Reshaping an antibody interface with single-stranded DNA-binding protein

A lone tryptophan stands out among the many charged and polar side chains of this binding site. The target is single-stranded DNA-binding protein, which coats and protects exposed DNA strands, and the binder is an antibody Fv.

Target sequence: MAGSVNKVILVGNLGKDPEIRRTQDGRPIANLSIATSETWRDKNSGERKEKTEWHRVVIFNEGLCKVAEQYLKKGAKVYIEGALQTRKWTDQSGVEKYSTEVVLQGFNSTLTMLDGRGGGGGGSFGEEPGGDFGSSGPVSSAPRRAVAAGGGGRNSDMDDDIPF

Starting design: VH: QVQLVQSGAEVKKPGSSVKVSCKASGYPLSFYFMHWVRQAPGQGLEWIGWIYAFKNGAEYNEKFKGKATITADESTNTAYMELSSLRSEDTAVYYCARARFSGAFDYWGQGTLVTVSS VL: DIQMTQSPSTLSASVGDRVTITCRSSQSLLNSNGNTYLEWYQQKPGKAPKLLIYKASNLQSGVPARFSGSGSGTEFTLTISSLQPDDFATYYCFQGLRSPETFGQGTKVEVK

A model of the two together, with the target as the first chain:
Amino acid sequence: MAGSVNKVILVGNLGKDPEIRRTQDGRPIANLSIATSETWRDKNSGERKEKTEWHRVVIFNEGLCKVAEQYLKKGAKVYIEGALQTRKWTDQSGVEKYSTEVVLQGFNSTLTMLDGRGGGGGGSFGEEPGGDFGSSGPVSSAPRRAVAAGGGGRNSDMDDDIPF
Amino acid sequence: QVQLVQSGAEVKKPGSSVKVSCKASGYPLSFYFMHWVRQAPGQGLEWIGWIYAFKNGAEYNEKFKGKATITADESTNTAYMELSSLRSEDTAVYYCARARFSGAFDYWGQGTLVTVSS
Amino acid sequence: DIQMTQSPSTLSASVGDRVTITCRSSQSLLNSNGNTYLEWYQQKPGKAPKLLIYKASNLQSGVPARFSGSGSGTEFTLTISSLQPDDFATYYCFQGLRSPETFGQGTKVEVK
């Protein structure tokens, strides 16, 4: 279809470890859950506000799946470029439902790690023991127990808090 | 809320085939890898393979290539595993399981006993 | 293929005992991202397996705190600090790092 654009750019953090598999004939698949967060001060109350959106990302590109497999874990910060795709499914009561995800397939797809090596994961996260637990162990504020929610998520086993 | 419900027990003759179903509820089947695991009577767990319904195929443990065929139907939110050319050694309980990430099977079907009597 | 070997195969124990099960892999289960893809499952007769521990040491939600996992590389341990009646079952380790995914042969914990 001439004159159409379907392009999504996300900068955010992985909410959980990627799931990565290869088909029988070697084609790779990686599933990612990426959080993007927006913070601001409420003009009426003066309070700091935060809104987090969760994005399902699927990668079919060989090179990008290798990067995800070898280097990405819960909390990693990434830049991605992909395309929206909406899939139909039917729930158990027969109601048709639609779910949308970002697909990285083909040469127009991009995955770039934004965590610096010197920072040991970008100094950004509160991870579980083993380096992927998480919250924002991060940087200036922080972290775990008493932490304000941020791109870091919750402070216990955060896998249960992620919608997908 | 997430639930995997498998089809009922089957008794089969050698040489025939069987198709076990695994109906997913609470989530879209095509968004997750669905695995199949078997357990012969008195034995341990053995990984068979997986399906990812969205735009791709499956992978099989080499031991089960040619024996098992894993498929999925997005319109009914159901995964299937067909076992062909049944032999008495194929007698086992067959489980479906959803993977959260590399392994991490957090939801399992109740299991389907397939008995092959010779 | 990565072989997973558990010991002991069978363990007799009483309520209140500290139980330790070991699992050895033929290759390191450490991924380059820093994660170790080793899991423990519990299975009771006639029931599906239940995930207890993932990434070697993380307790799955809803699993009692008396369960813990430890280890790295090729050697791993599941510990039940004080065995309860509900804990008599068979336990499996599992590696999710390399295809084909493999389970240990199982350790049956039974009443002494």

Every structure and every effect on binding described here is computed, with nothing measured in a laboratory. Numbering runs sequentially along each chain, following no antibody scheme. Each trial mutates the best design so far, called the parent sequence, and is compared with it.

In trial 1, once heavy-chain K55F and E59N are in the sequence, predicted affinity is lower. In the parent sequence, the lysine lies against target F60 and the glutamate against target T23. The variant cannot be placed reliably on the target, so contacts do not explain the loss, and neither mutation can be blamed alone.

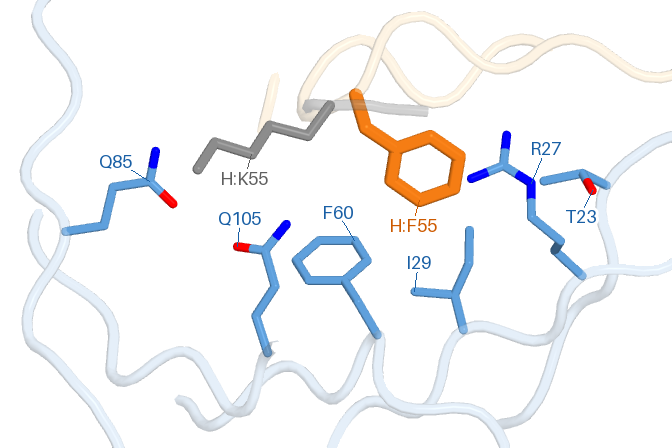
Heavy-chain K55F is shown near target I29 and F60, with the old side chain gray, the new one orange and target residues blue. These views use one predicted model apiece and draw its polar contacts as dashes; some don't hold up in repeat predictions, and the text doesn't count them.

Trial 2 pairs heavy-chain K55F with heavy-chain G57L; think of this as a predicted upgrade to binding. The phenylalanine spreads beyond target F60 to I29, V58, V103 and Q105. The leucine also meets target F60, whereas the glycine only grazed target T23. The pose shifts, and heavy-chain S30 loses its hydrogen bonds to target R87 while heavy-chain F54 gains a backbone hydrogen bond there. Covering a largely hydrophobic patch with nonpolar side chains plausibly explains the gain. Both mutations are carried forward.

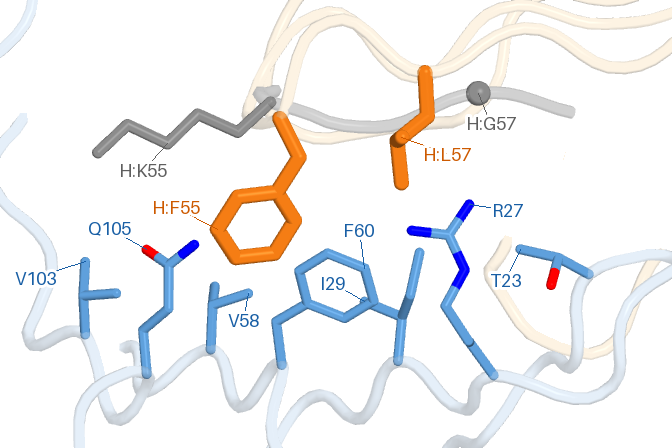
Heavy-chain K55F and G57L are shown with target I29, V58, F60 and V103.

With heavy-chain F55Y and light-chain L29I and L30Q, the binder in trial 3 is predicted to rank far below the parent sequence. No dependable pose emerges. Neither light-chain leucine had a steady contact, while the tyrosine would bring a hydroxyl to the patch around target V58 and F60. Burying that group may be costly, though the light-chain mutations could also disturb their loop.

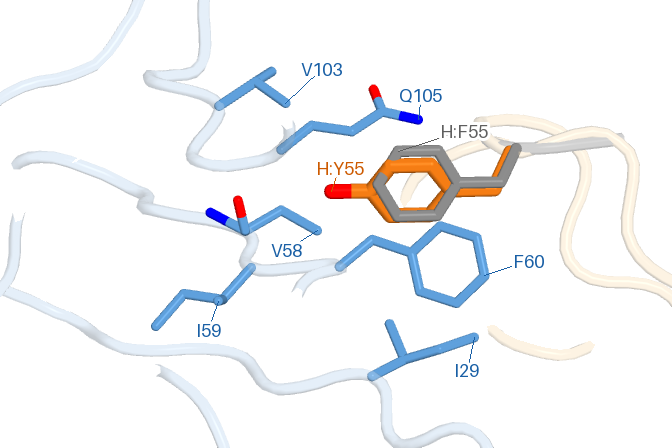
Heavy-chain F55Y is overlaid on the earlier pose beside target V58, F60 and V103.

Trial 4 enters heavy-chain E59N and A99G with light-chain G96S, a predicted improvement on the parent sequence. The asparagine keeps the glutamate's contact with target T23 and its hydrogen bond to the target Q24 backbone, without the charge. The serine adds a backbone hydrogen bond to target R21, while heavy-chain position 99 has no steady contact either way. Elsewhere, light-chain K55 gains a salt bridge to target E19. All three mutations stay. The parent sequence now holds both mutations from trial 1, which shows how much their context matters.

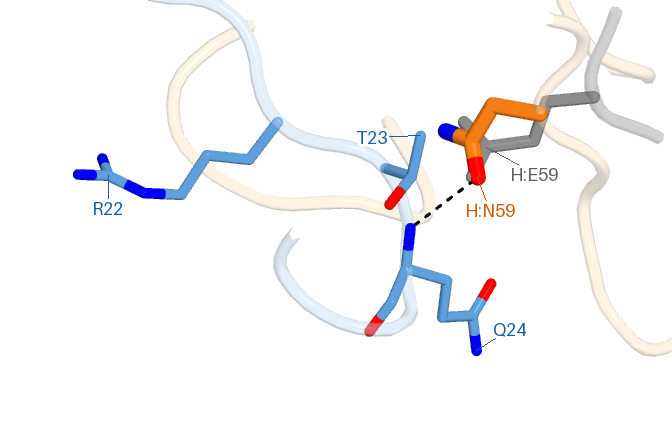
Heavy-chain E59N is shown with target R22, T23 and Q24.

Once trial 5 introduces heavy-chain F101N and S102N, expected affinity falls steeply. In CDR-H3, the phenylalanine rested on target E19, I29, A30 and N31, and the serine skimmed target E19 and R21. The variant has no trustworthy pose. A small polar amide probably cannot replace the ring's broad surface, although the serine mutation may contribute.

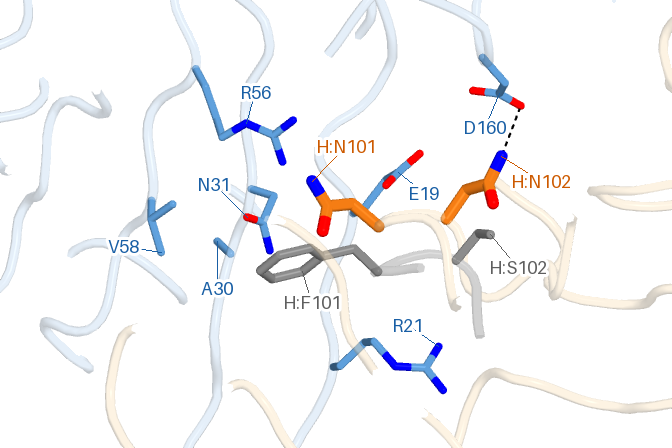
Heavy-chain F101N and S102N are shown with target E19, R21, A30 and N31.

Think of trial 6, heavy-chain N59E and F105L with light-chain S96D, as a large downgrade to predicted binding. The restored glutamate still bonds to the target Q24 backbone, and heavy-chain position 105 has no steady contact before or after. The aspartate loses the serine's backbone hydrogen bond to target R21, and the salt bridge from light-chain K55 to target E19 also goes. These losses may drive the result. Notice that placing an acid near an arginine does not guarantee a salt bridge.

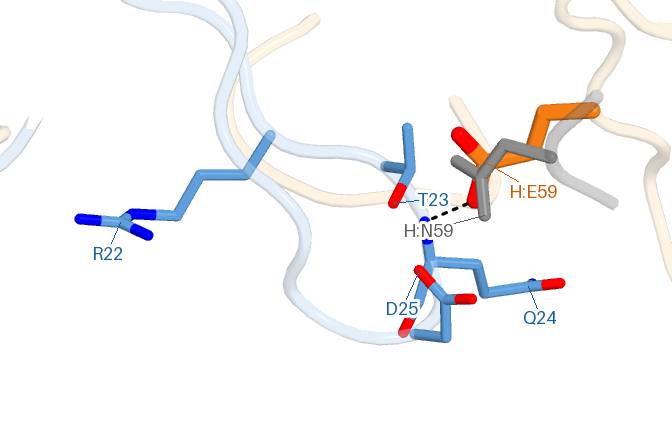
Heavy-chain N59E is shown with target T23, Q24 and D25.

With heavy-chain Y27L and F31M and light-chain Y54G, trial 7 ranks below the parent sequence in predicted binding. Methionine keeps the phenylalanine's contacts with target R56 and S99 but loses target E101, suggesting that a flexible chain covers this surface less well than a ring. Heavy-chain position 27 still only brushes target W89, and the light-chain glycine gives up a faint contact with target D160. Their separate effects are unknown.

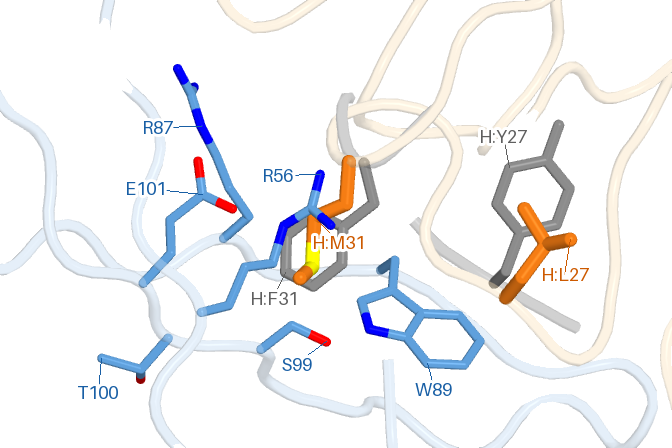
Heavy-chain F31M and Y27L are shown with target R56, W89, S99 and E101.

Trial 8, heavy-chain P28N and G99A, goes down as a large predicted regression. The proline sat against the site's tryptophan, target W89, and the glycine had no steady contact. The variant's placement is uncertain. Losing a rigid ring against an aromatic face may hurt, but so may reversing a mutation from trial 4.

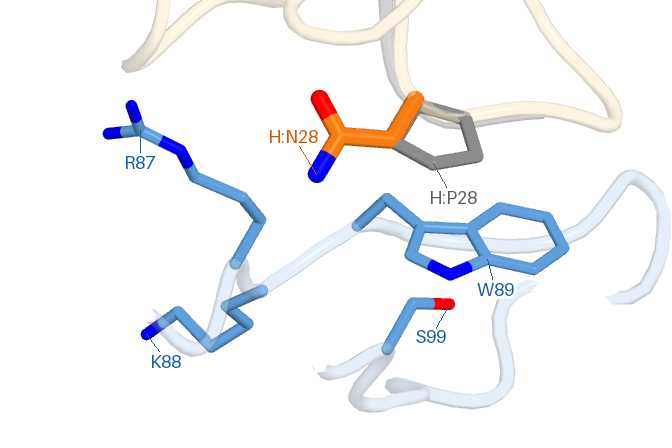
Heavy-chain P28N is overlaid on the earlier pose beside target W89 and S99.

In trial 9, once heavy-chain A58I and light-chain K55N are present, computed affinity is much lower. The alanine only just reached target T23, and the lysine paired with target E19. With no reliable new pose, the cause is open: asparagine cannot form that salt bridge, and a branched isoleucine may crowd CDR-H2.

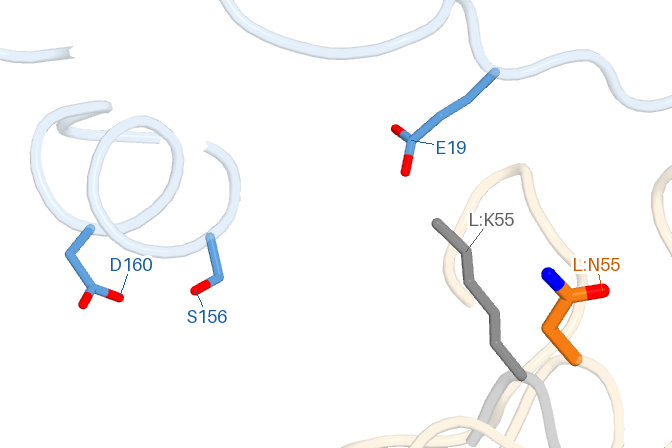
Light-chain K55N is shown with target E19 and D160.

Trial 10 combines heavy-chain R100L and F105L with light-chain L30Q; think of it as an upgrade to modelled binding. Heavy-chain position 100 trades a salt bridge with target D160 for a glancing contact with target R21, and the other two positions remain without steady contacts. Heavy-chain F31 picks up target T100, while some hydrogen bonds elsewhere disappear. The contacts do not readily explain the gain. All three mutations are kept, including two that appeared in the losing combinations of trials 3 and 6.

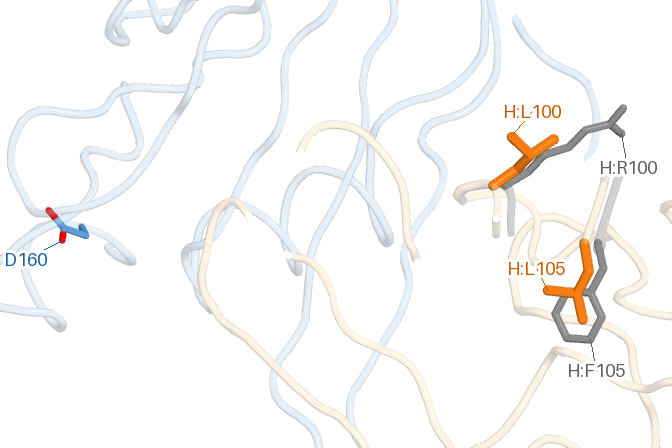
Heavy-chain R100L and F105L are shown with target D160.

With heavy-chain S30A and light-chain N33R, the binder in trial 11 is expected to rank above the parent sequence. Both old side chains made only marginal contact. The alanine now rests on target R87, and the arginine hydrogen-bonds to the backbone of target E69, Q70 and L72. Carbonyls exposed at the end of a helix are natural partners for a long, positively charged donor. Either mutation could supply the gain, and both join the parent sequence.

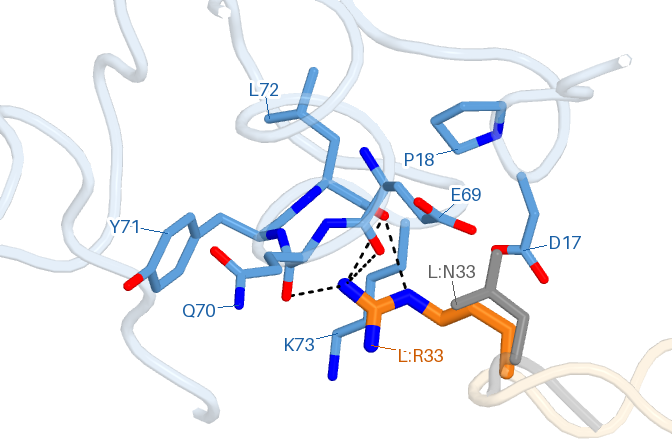
Light-chain N33R is shown with target E69, Q70 and L72.

Trial 12 enters heavy-chain F31R and S102R with light-chain S96A, a severe regression in predicted binding. By now the phenylalanine lies across target Q85, T86, R87, S99, T100 and E101. The variant finds no convincing pose. Its new arginines would sit near target R87 and R21, where like charges may repel, and the alanine replaces a serine that had a backbone hydrogen bond to target R21.

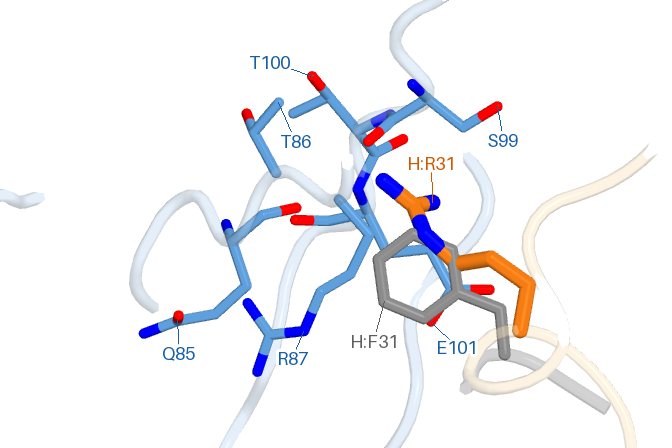
Heavy-chain F31R is overlaid on the earlier pose beside target Q85, R87 and E101.

Once heavy-chain G26V and F31E and light-chain E101Q are in place for trial 13, predicted affinity drops sharply. The pose is again unresolved. The mutations remove the same aromatic ring, take away the charge of a light-chain salt bridge to target R21, and add bulk where glycine skirted target W89 and T90. Neither charge has fared well at heavy-chain position 31, hinting that ring packing matters there, though neither is tested alone.

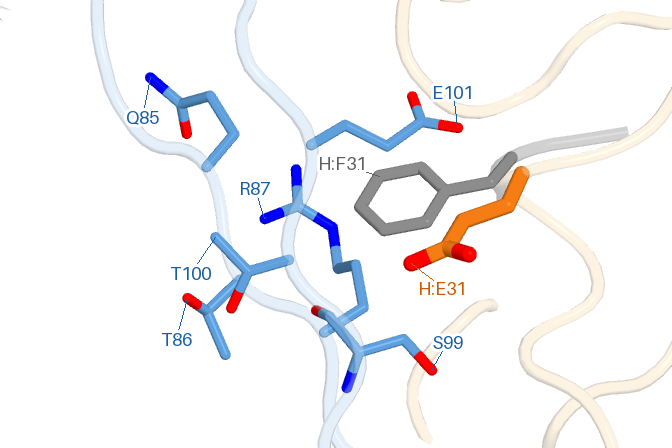
Heavy-chain F31E is overlaid on the earlier pose beside target R87, S99 and E101.

Think of trial 14, heavy-chain P28A with light-chain S99E, as a predicted downgrade to binding. Proline pressed against target W89 and S99, which the smaller alanine hardly reaches. The glutamate gives up the serine's contact with target Q24 and only grazes target R21 and R22. Looser packing at either position could account for the loss.

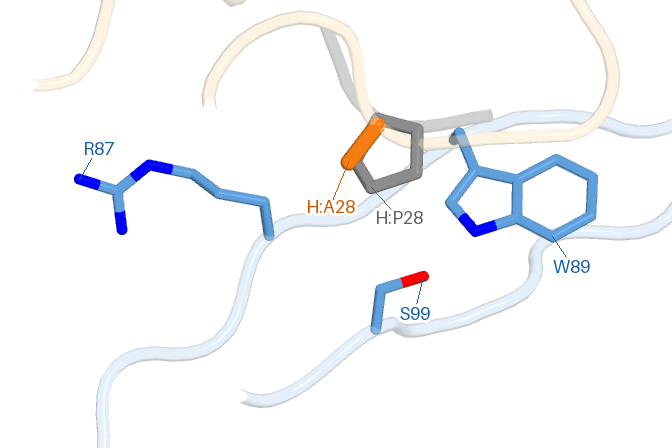
Heavy-chain P28A is shown with target R87, W89 and S99.

With heavy-chain F55T and S102H and light-chain N35K, trial 15 is computed to rank far below the parent sequence. The variant has no reliable placement. Threonine is probably too small to cover the phenylalanine's patch around target V58 and F60. Histidine adds bulk near target E19 and R21, and lysine replaces an asparagine that hydrogen-bonded to target D17, so any of the three may contribute.

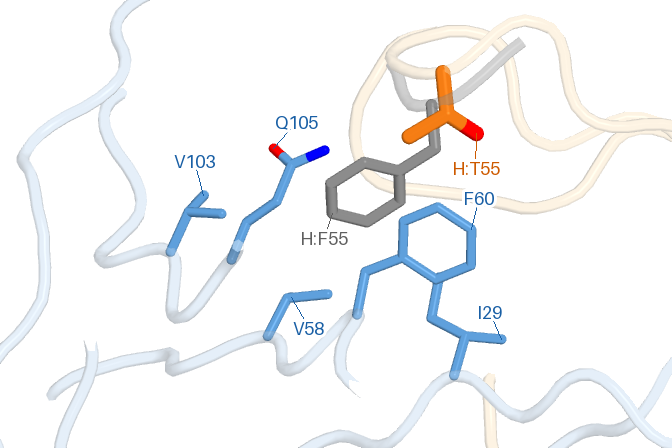
Heavy-chain F55T is overlaid on the earlier pose beside target I29, V58 and F60.

Trial 16, heavy-chain P28L and S102N, goes down as a large regression in modelled binding. Leucine keeps the proline's contact with target W89 but exchanges target S99 for R87, and asparagine merely brushes target E19. The pose shifts, and heavy-chain A30, F31 and F101 lose contact with target R87, T100 and V58, respectively. Proline may be shaping its loop as well as packing. Every variant that enlarges heavy-chain S102 has also fared poorly, so space there may be tight.

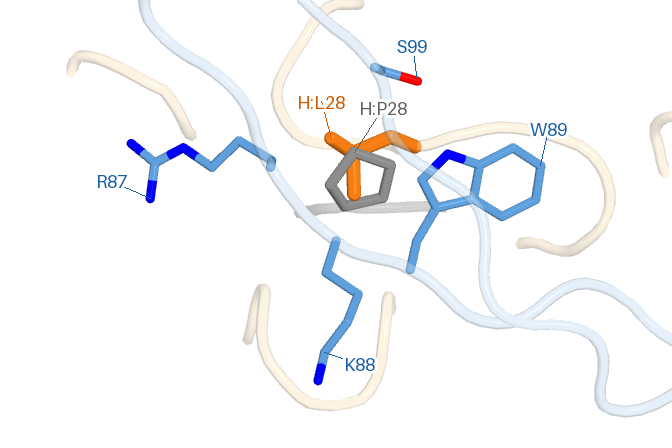
Heavy-chain P28L is shown with target R87, W89 and S99.

In trial 17, once heavy-chain F31Y and F33Y are in the sequence, expected affinity is far lower. The first ring lay on the strands around target R87 and E101, and the second on target R21 and I29. Each gains only a hydroxyl, yet no credible pose remains. At least one site may lack the room or the hydrogen-bond partner for it.

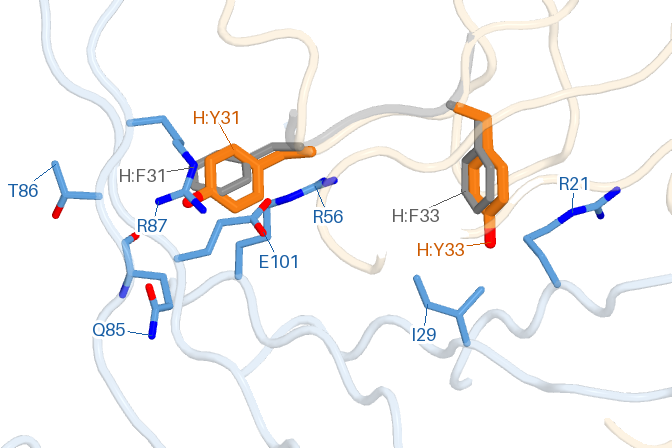
Heavy-chain F31Y and F33Y are overlaid on the earlier pose beside target R21, I29, R87 and E101.

The best design overall comes from trial 11. It carries heavy-chain S30A, K55F, G57L, E59N, A99G, R100L and F105L, with light-chain L30Q, N33R and G96S. It is predicted to bind far better than the start, and its interface is modelled with confidence.

Final design: VH: QVQLVQSGAEVKKPGSSVKVSCKASGYPLAFYFMHWVRQAPGQGLEWIGWIYAFFNLANYNEKFKGKATITADESTNTAYMELSSLRSEDTAVYYCARGLFSGALDYWGQGTLVTVSS VL: DIQMTQSPSTLSASVGDRVTITCRSSQSLQNSRGNTYLEWYQQKPGKAPKLLIYKASNLQSGVPARFSGSGSGTEFTLTISSLQPDDFATYYCFQSLRSPETFGQGTKVEVK

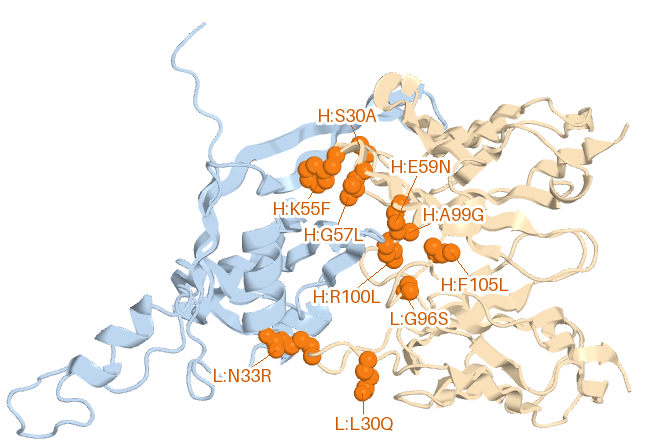
The final complex shows the target in pale blue and the binder in pale orange, with side chains that differ from the start as orange spheres.

The predictions favor a binder that lays nonpolar side chains across the target's strands. Heavy-chain F55 and L57 cover the patch around target F60, heavy-chain F31 and F54 meet target R87, and heavy-chain F33 and F101 rest on target R21 and I29. Compact heavy-chain P28 and A30 fit against target W89 and R87, respectively.

Around that core, they favor well-placed polar groups. Light-chain E101 supplies an acid for target R21, where light-chain S96 adds a backbone hydrogen bond. Light-chain K55 offers a positive charge to target E19, and light-chain R33 reaches the backbone at the helix end. Amides at light-chain N35 and heavy-chain N59 meet target D17 and the target Q24 backbone.

The predictions disfavor replacing heavy-chain P28, enlarging heavy-chain S102, removing the light-chain salt bridges, or trading the phenylalanines at heavy-chain positions 31, 33, 55 and 101 for more polar residues, even tyrosine where it is tried. Because every trial changes several residues, these preferences are inferences from combinations, and a mutation that loses in one setting can belong to a better design in another.